# Fitting a nanobody to a transport-associated OB domain

How does a binder meet a surface where acidic and basic side chains lie among prolines, glycines and a leucine? Burying a charge costs favorable interactions with water, while nonpolar patches need a close fit. Here a nanobody (VHH) faces that problem on a transport-associated OB type 2 domain-containing protein.

Target: MFLPGERRGDELRTLLGAGTARAGDSGDGPVDVLLRPDDVTLAADGDTNAAVEWSRYEGGTRLYAARLDDGPLLKVRTNHETHLAPGERVSARITAGHPLAAFPRESA

Starting nanobody: EVQLQASGGGLVQAGGSLRLSCAASRSISSFFFEGWYRQAPGKQRELVASIERDGSTYYPDSVKGRFAISRDNAENTVYLQMNSLKPEDTAVYYCNTLTVTGNEFWGQGTQVTVSS

A model of the two together, with the target as the first chain:
Amino acid sequence: MFLPGERRGDELRTLLGAGTARAGDSGDGPVDVLLRPDDVTLAADGDTNAAVEWSRYEGGTRLYAARLDDGPLLKVRTNHETHLAPGERVSARITAGHPLAAFPRESA
Amino acid sequence: EVQLQASGGGLVQAGGSLRLSCAASRSISSFFFEGWYRQAPGKQRELVASIERDGSTYYPDSVKGRFAISRDNAENTVYLQMNSLKPEDTAVYYCNTLTVTGNEFWGQGTQVTVSS
């Protein structure tokens, strides 16, 4: 999935916080950040920014759909022990341990 | 349809100041970043200031400490205060808005010319 962001040197700023930019993908400015469902973590804590819409079991993991406040629907993969109900408020944050691909948003 | 109107450019002596404005034709409730870019003849367009919805700002080293971006949410207007202007700041300046869903809106350029 792609999330809009801004590249600032080696940092990517997104609605989900900061990530590390992959070298050579773009210059500074507006980007589309490529996120996989396992690059994001959901937690039911006090600094919430999203709500769970649905989830499904997928063979040892669970895939959640979480709607960012004023933003897109996210797909987030968790272990099967995580149980979040539809409507539950969550914090969604980038937790990838690797640099993320970001593509320039050069418009015509 | 949203349109951005950039204004405030002109001719100024080195060391002088200008304030650019970027007014949106209506509110963009889903904006994420708003920014100013510049392009000099024969050069690539570069980011010179951006502001997030939460008020956080970013500047590249070439303008840090001299330029200040701000937003008036009630007027749907973004400003760029440019101080201590140098001839190398001469360029066409463009404003843009990026929404949380990835839509972009660009203003027409406004020329800034800094004479020595």

All structures and effects on binding come from computation, not experiment. Each variant is made from, and compared with, the best design so far, called the reference. Substitutions are always in the nanobody, which is numbered sequentially rather than by an antibody scheme. The starting design has no reliably modelled position on the target, so its contacts are unknown.

## 1. Tyr58Asn

Asparagine replaces an aromatic residue in CDR2. Does predicted affinity rise or fall?

Result: It falls. The complex remains uncertain, so contacts cannot say why.

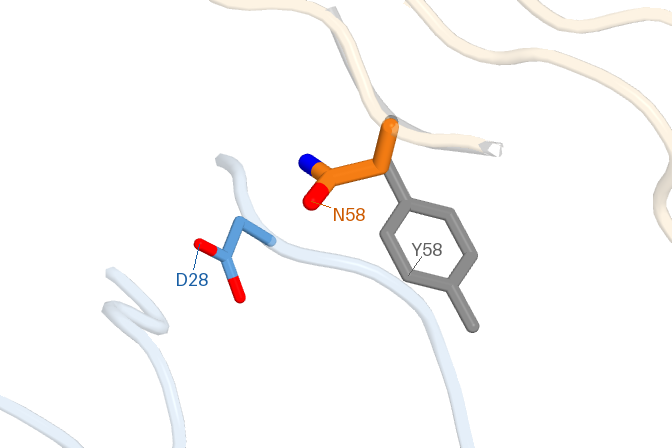
Tyr58Asn near target Asp28, with the old binder overlaid on the new pose; old side chains are gray, new ones orange and target residues blue. In every panel, a dashed line is a polar contact in that particular model; only those that persist from model to model count as bonds in the text.

## 2. Ser50Gly

Can removing this small, polar CDR2 side chain be regarded as beneficial?

Result: No, it is predicted to be detrimental, and placement stays unresolved. Glycine lacks the hydroxyl and loosens the backbone; either might matter.

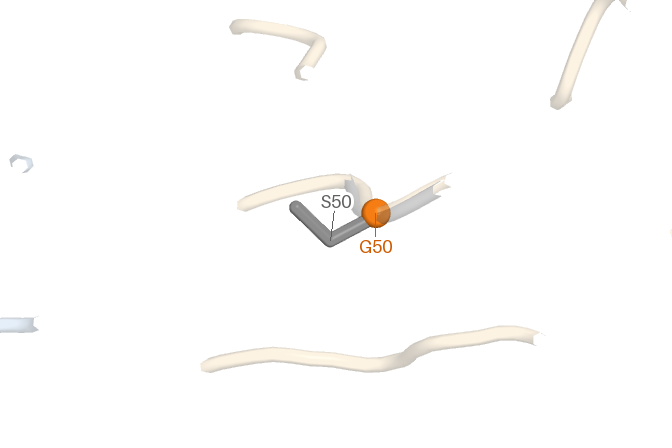
Ser50Gly, with the old binder overlaid on the new pose and no target residue close enough to draw.

## 3. Ser50Met

Assume the same serine becomes a long, nonpolar methionine. Is binding predicted to drop?

Result: Yes, again without a dependable pose. Since smaller and larger replacements both lose, the hydroxyl may be useful.

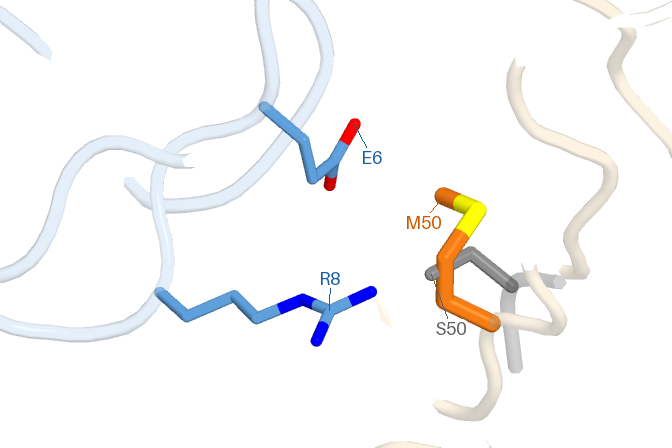
Ser50Met beside target Glu6 and Arg8.

## 4. Val100Phe

Does an aromatic ring at this CDR3 position gain or lose affinity?

Result: It is predicted to lose affinity. The ring may be too bulky, though the model is too uncertain to show this.

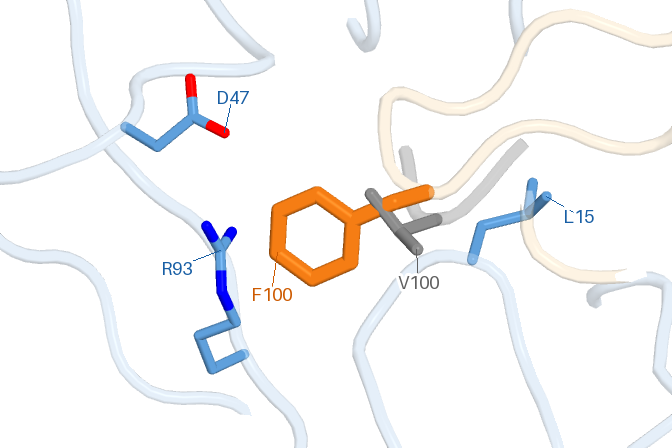
Val100Phe with target Leu15, Asp47 and Arg93, the old binder overlaid on the new pose.

## 5. Glu34Met

Is exchanging this CDR1 acid for methionine beneficial?

Result: Yes, binding is predicted to improve, and this becomes the reference. The complex can now be modelled with confidence, yet Met34 makes no consistent contact with the target. The effect may be indirect, perhaps through better packing within the nanobody.

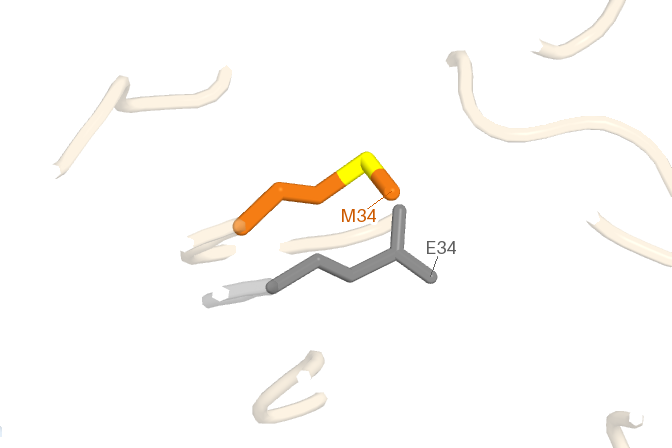
Glu34Met, with no target residue close enough to draw.

## 6. Thr101Tyr

Thr101 in CDR3 grazes target Pro4 and Asp70. If it becomes tyrosine, is binding predicted to drop?

Result: No, it is predicted to stay about level, so threonine is kept. Tyrosine lies against target Asp70 and Gly71, but the closer contact brings no evident benefit.

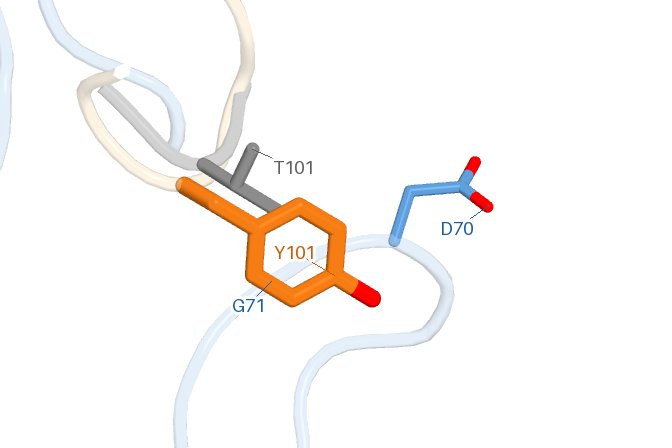
Thr101Tyr beside target Asp70 and Gly71.

## 7. Asp54Leu/Tyr58Phe/Thr99Pro/Asn103Val

In CDR2, Asp54 brushes target Arg13, while Tyr58 rests against target Arg8 and Asp28, hydrogen-bonding to the latter. In CDR3, Thr99 and Asn103 lightly touch target Pro4 and Arg105, respectively. Do these four nonpolar replacements gain or lose affinity?

Result: Predicted affinity falls sharply, and the pose becomes unreliable. Phenylalanine cannot make the hydrogen bond, and proline constrains the loop, but no single substitution can be blamed.

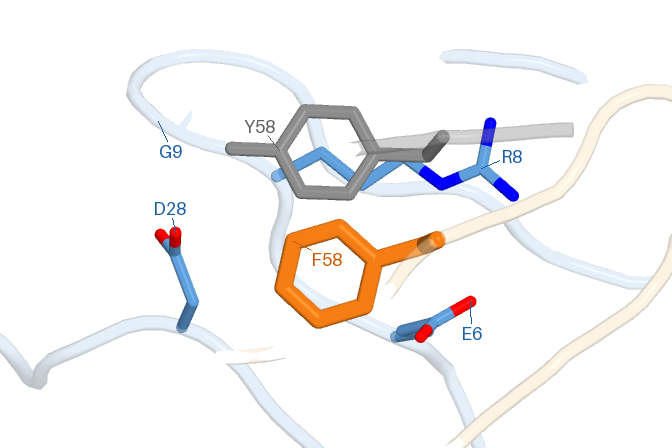
Tyr58Phe, one of the four substitutions, with target Glu6, Arg8, Gly9 and Asp28.

## 8. Phe33Trp

Phe33 in CDR1 sits against target Gly5, Glu6 and Arg13. Is a larger ring beneficial?

Result: No, it is predicted to be strongly detrimental. The model no longer places the binder reliably, suggesting too little room for tryptophan.

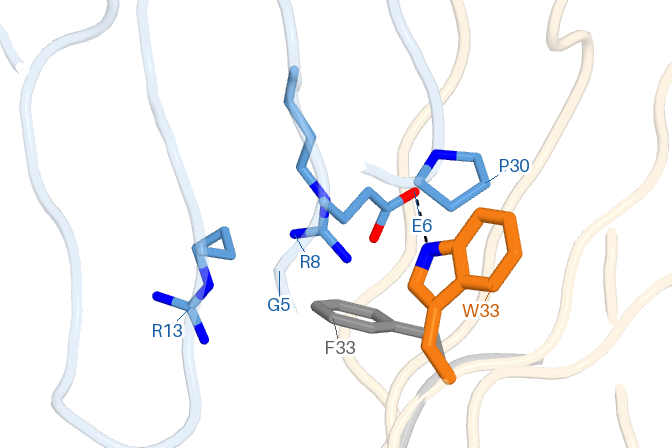
Phe33Trp among target Gly5, Glu6, Arg8, Arg13 and Pro30.

## 9. Val100Ala

Val100 contacts target Leu15 and Asp70. Suppose it is trimmed to alanine: is binding predicted to drop?

Result: No, the prediction is about level, and valine stays. Alanine still reaches target Leu15, so the contact with Asp70 seems dispensable.

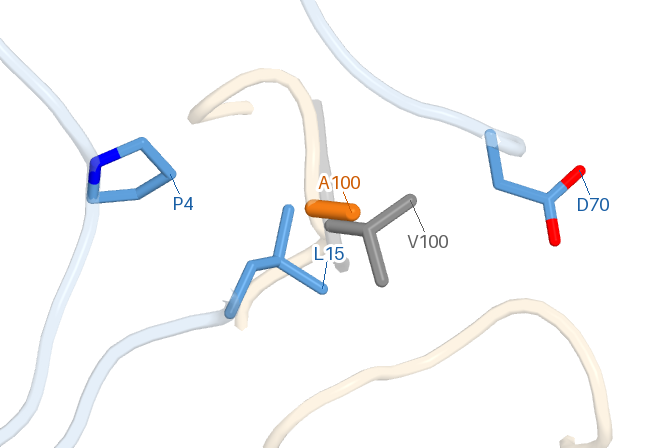
Val100Ala with target Pro4, Leu15 and Asp70.

## 10. Tyr58Arg

Tyr58 lies against target Arg8 and hydrogen-bonds to target Asp28. Does arginine here gain or lose affinity?

Result: It loses heavily in the prediction, and no trustworthy pose remains. Arginine could in principle pair with Asp28, but repulsion from the target's Arg8 may outweigh that.

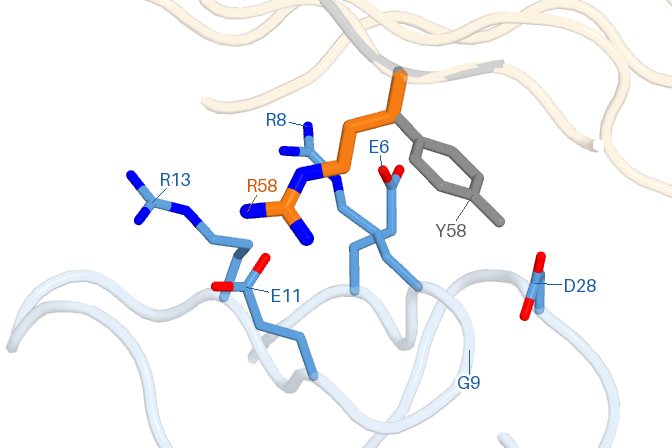
Tyr58Arg overlaid on the earlier pose, with target Glu6, Arg8, Gly9, Glu11, Arg13 and Asp28.

## 11. Glu52Leu

Glu52 in CDR2 forms salt bridges with target Arg8 and Arg13. Can leucine be regarded as beneficial?

Result: Yes, predicted binding improves, making this the reference. Leu52 nestles against target Glu6 and Arg13. Nearby, binder Phe32 gains contact with target Pro4 and Gly5, Phe33 trades target Gly5 and Arg13 for Pro30, and Tyr37 leaves target Gly29.

Salt bridges need not repay the cost of shedding water. Leucine probably covers the nonpolar stems of these charged side chains while removing an acid near the target's Glu6.

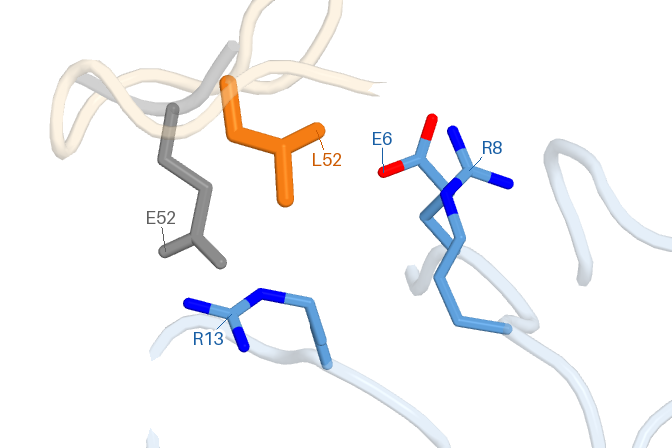
Glu52Leu with target Glu6, Arg8 and Arg13.

## 12. Val100Ala

With Leu52 in place, Val100 still contacts target Leu15 and Asp70. Assume alanine is introduced now. Is binding predicted to drop?

Result: No, it is predicted to rise, and this becomes the reference. Ala100 only skims target Leu3, Pro4, Leu15, Asp70, Gly71 and Pro72. However, binder Ser30 now meets target Asp70, and binder Arg53 contacts target Leu15 and hydrogen-bonds to the backbone of target Asp69.

The smaller side chain may let neighboring loops settle closer. It made no difference alongside Glu52, so its value depends on context.

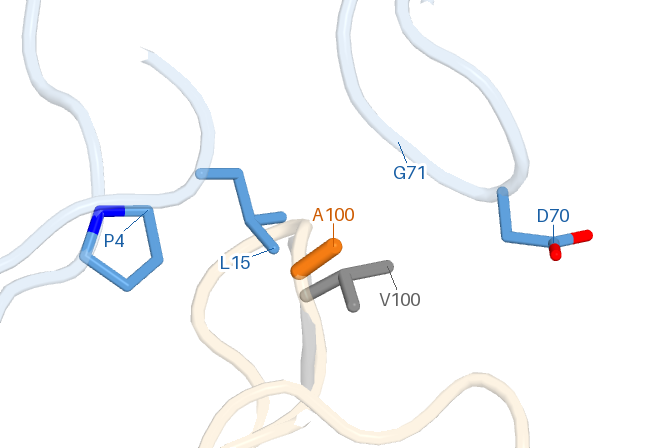
Val100Ala with target Pro4, Leu15, Asp70 and Gly71.

## 13. Arg53Ile/Tyr58Asn/Thr99Leu/Asn103Glu

Arg53 in CDR2 holds target Leu15 and the Asp69 backbone, and Tyr58 engages target Arg8 and Asp28. Thr99 grazes target Pro4, while Asn103 has no lasting contact. Does this combination gain or lose affinity?

Result: It gains predicted affinity, and all four substitutions are carried forward. Asn58 retains the Arg8 contact and the hydrogen bond to Asp28. Ile53 only brushes Leu15, Leu99 only brushes Pro4, and Glu103 makes no stable contact. Binder Ser56 gains a backbone hydrogen bond to target Arg8, while binder Thr101 loses target Pro72.

The new bond may help, but credit cannot be divided. Tyr58Asn alone was unfavorable in the starting design.

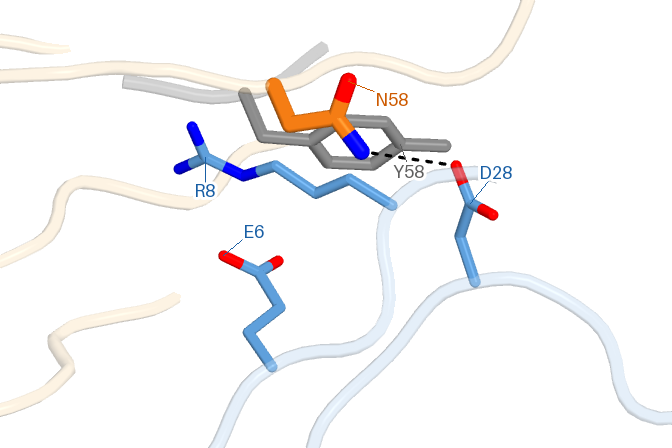
Tyr58Asn, one of the four substitutions, with target Glu6, Arg8 and Asp28.

## 14. Leu52Trp

Leu52 now fits against target Glu6, Arg8 and Arg13. Is tryptophan beneficial here?

Result: No, the predicted loss is large, and the pose becomes uncertain. A spot that suits leucine may be too tight for a rigid double ring.

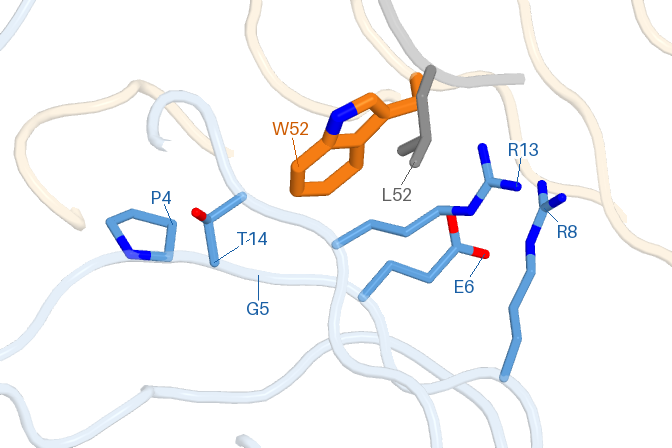
Leu52Trp with target Pro4, Gly5, Glu6, Arg8, Arg13 and Thr14.

## 15. Thr101Val

Thr101 rests on target Gly71. Assume a methyl replaces its hydroxyl. Is binding predicted to drop?

Result: Yes, steeply, leaving no convincing pose. Tyrosine, tolerated earlier, also carries a hydroxyl, so polarity may matter. The modelled contacts show no hydrogen bond to explain this.

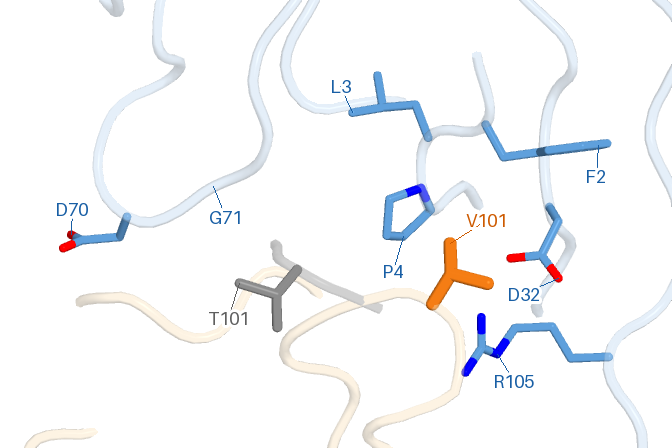
Thr101Val overlaid on the earlier pose, with target Phe2, Leu3, Pro4, Asp32, Asp70, Gly71 and Arg105.

## 16. Phe32Leu/Phe33His/Leu98Asp/Glu104Asn

In CDR1, Phe32 covers target Pro4, Gly5, Thr14 and Leu15, and Phe33 meets target Glu6 and Pro30. In CDR3, Leu98 contacts target Pro4 and Arg105, while Glu104 skims target Arg105, Glu106 and Ala108. Does this variant gain or lose affinity?

Result: Predicted affinity drops sharply, and the binder's position is no longer dependable. Shrinking or adding polarity to three nonpolar contacts is a plausible cause, though none is isolated.

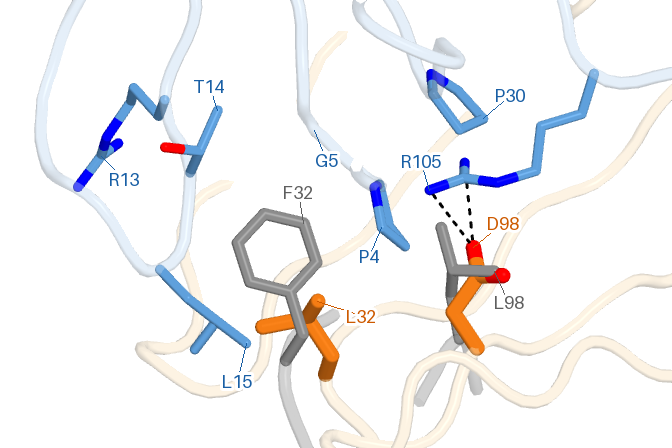
Phe32Leu and Leu98Asp with target Pro4, Gly5, Arg13, Thr14, Leu15, Pro30 and Arg105.

## What this target wants

Variant 13 is the best overall, with a confidently modelled interface and far better predicted binding than the start. It carries Glu34Met/Glu52Leu/Arg53Ile/Tyr58Asn/Thr99Leu/Val100Ala/Asn103Glu.

Final nanobody: EVQLQASGGGLVQAGGSLRLSCAASRSISSFFFMGWYRQAPGKQRELVASILIDGSTNYPDSVKGRFAISRDNAENTVYLQMNSLKPEDTAVYYCNTLLATGEEFWGQGTQVTVSS

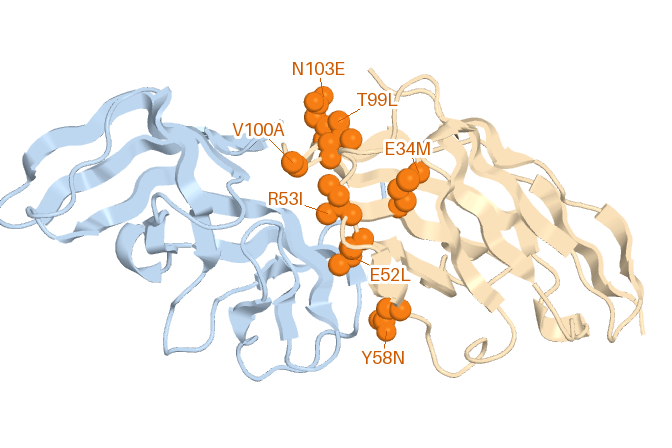
The final complex, with the target pale blue, the binder pale orange and side chains that differ from the start as orange spheres.

The predictions favor a nonpolar center of moderate bulk. Binder Phe32 and Leu98 share target Pro4, Phe33 meets target Glu6 and Pro30, and Leu52 lies against target Glu6, Arg8 and Arg13. Methionine at 34 and alanine at 100 appear to help indirectly.

Around that center, they favor small polar side chains. Binder Ser50 hydrogen-bonds to target Glu6, Ser56 to target Arg8 and Arg13, and Asn58 to target Asp28, while Asp54 forms a salt bridge with target Arg13. Binder Ser30 and Thr101 meet target Asp70 and Gly71, respectively. The binder's Gly102 backbone hydrogen-bonds to target Arg105, and framework Trp106 rests on target Ser107.

In the binder, the predictions argue against tryptophan at 33 or 52, glutamate at 34 or 52, arginine at 58 and valine at 101. Less certainly, they also disfavor phenylalanine at 100 and glycine or methionine in place of Ser50.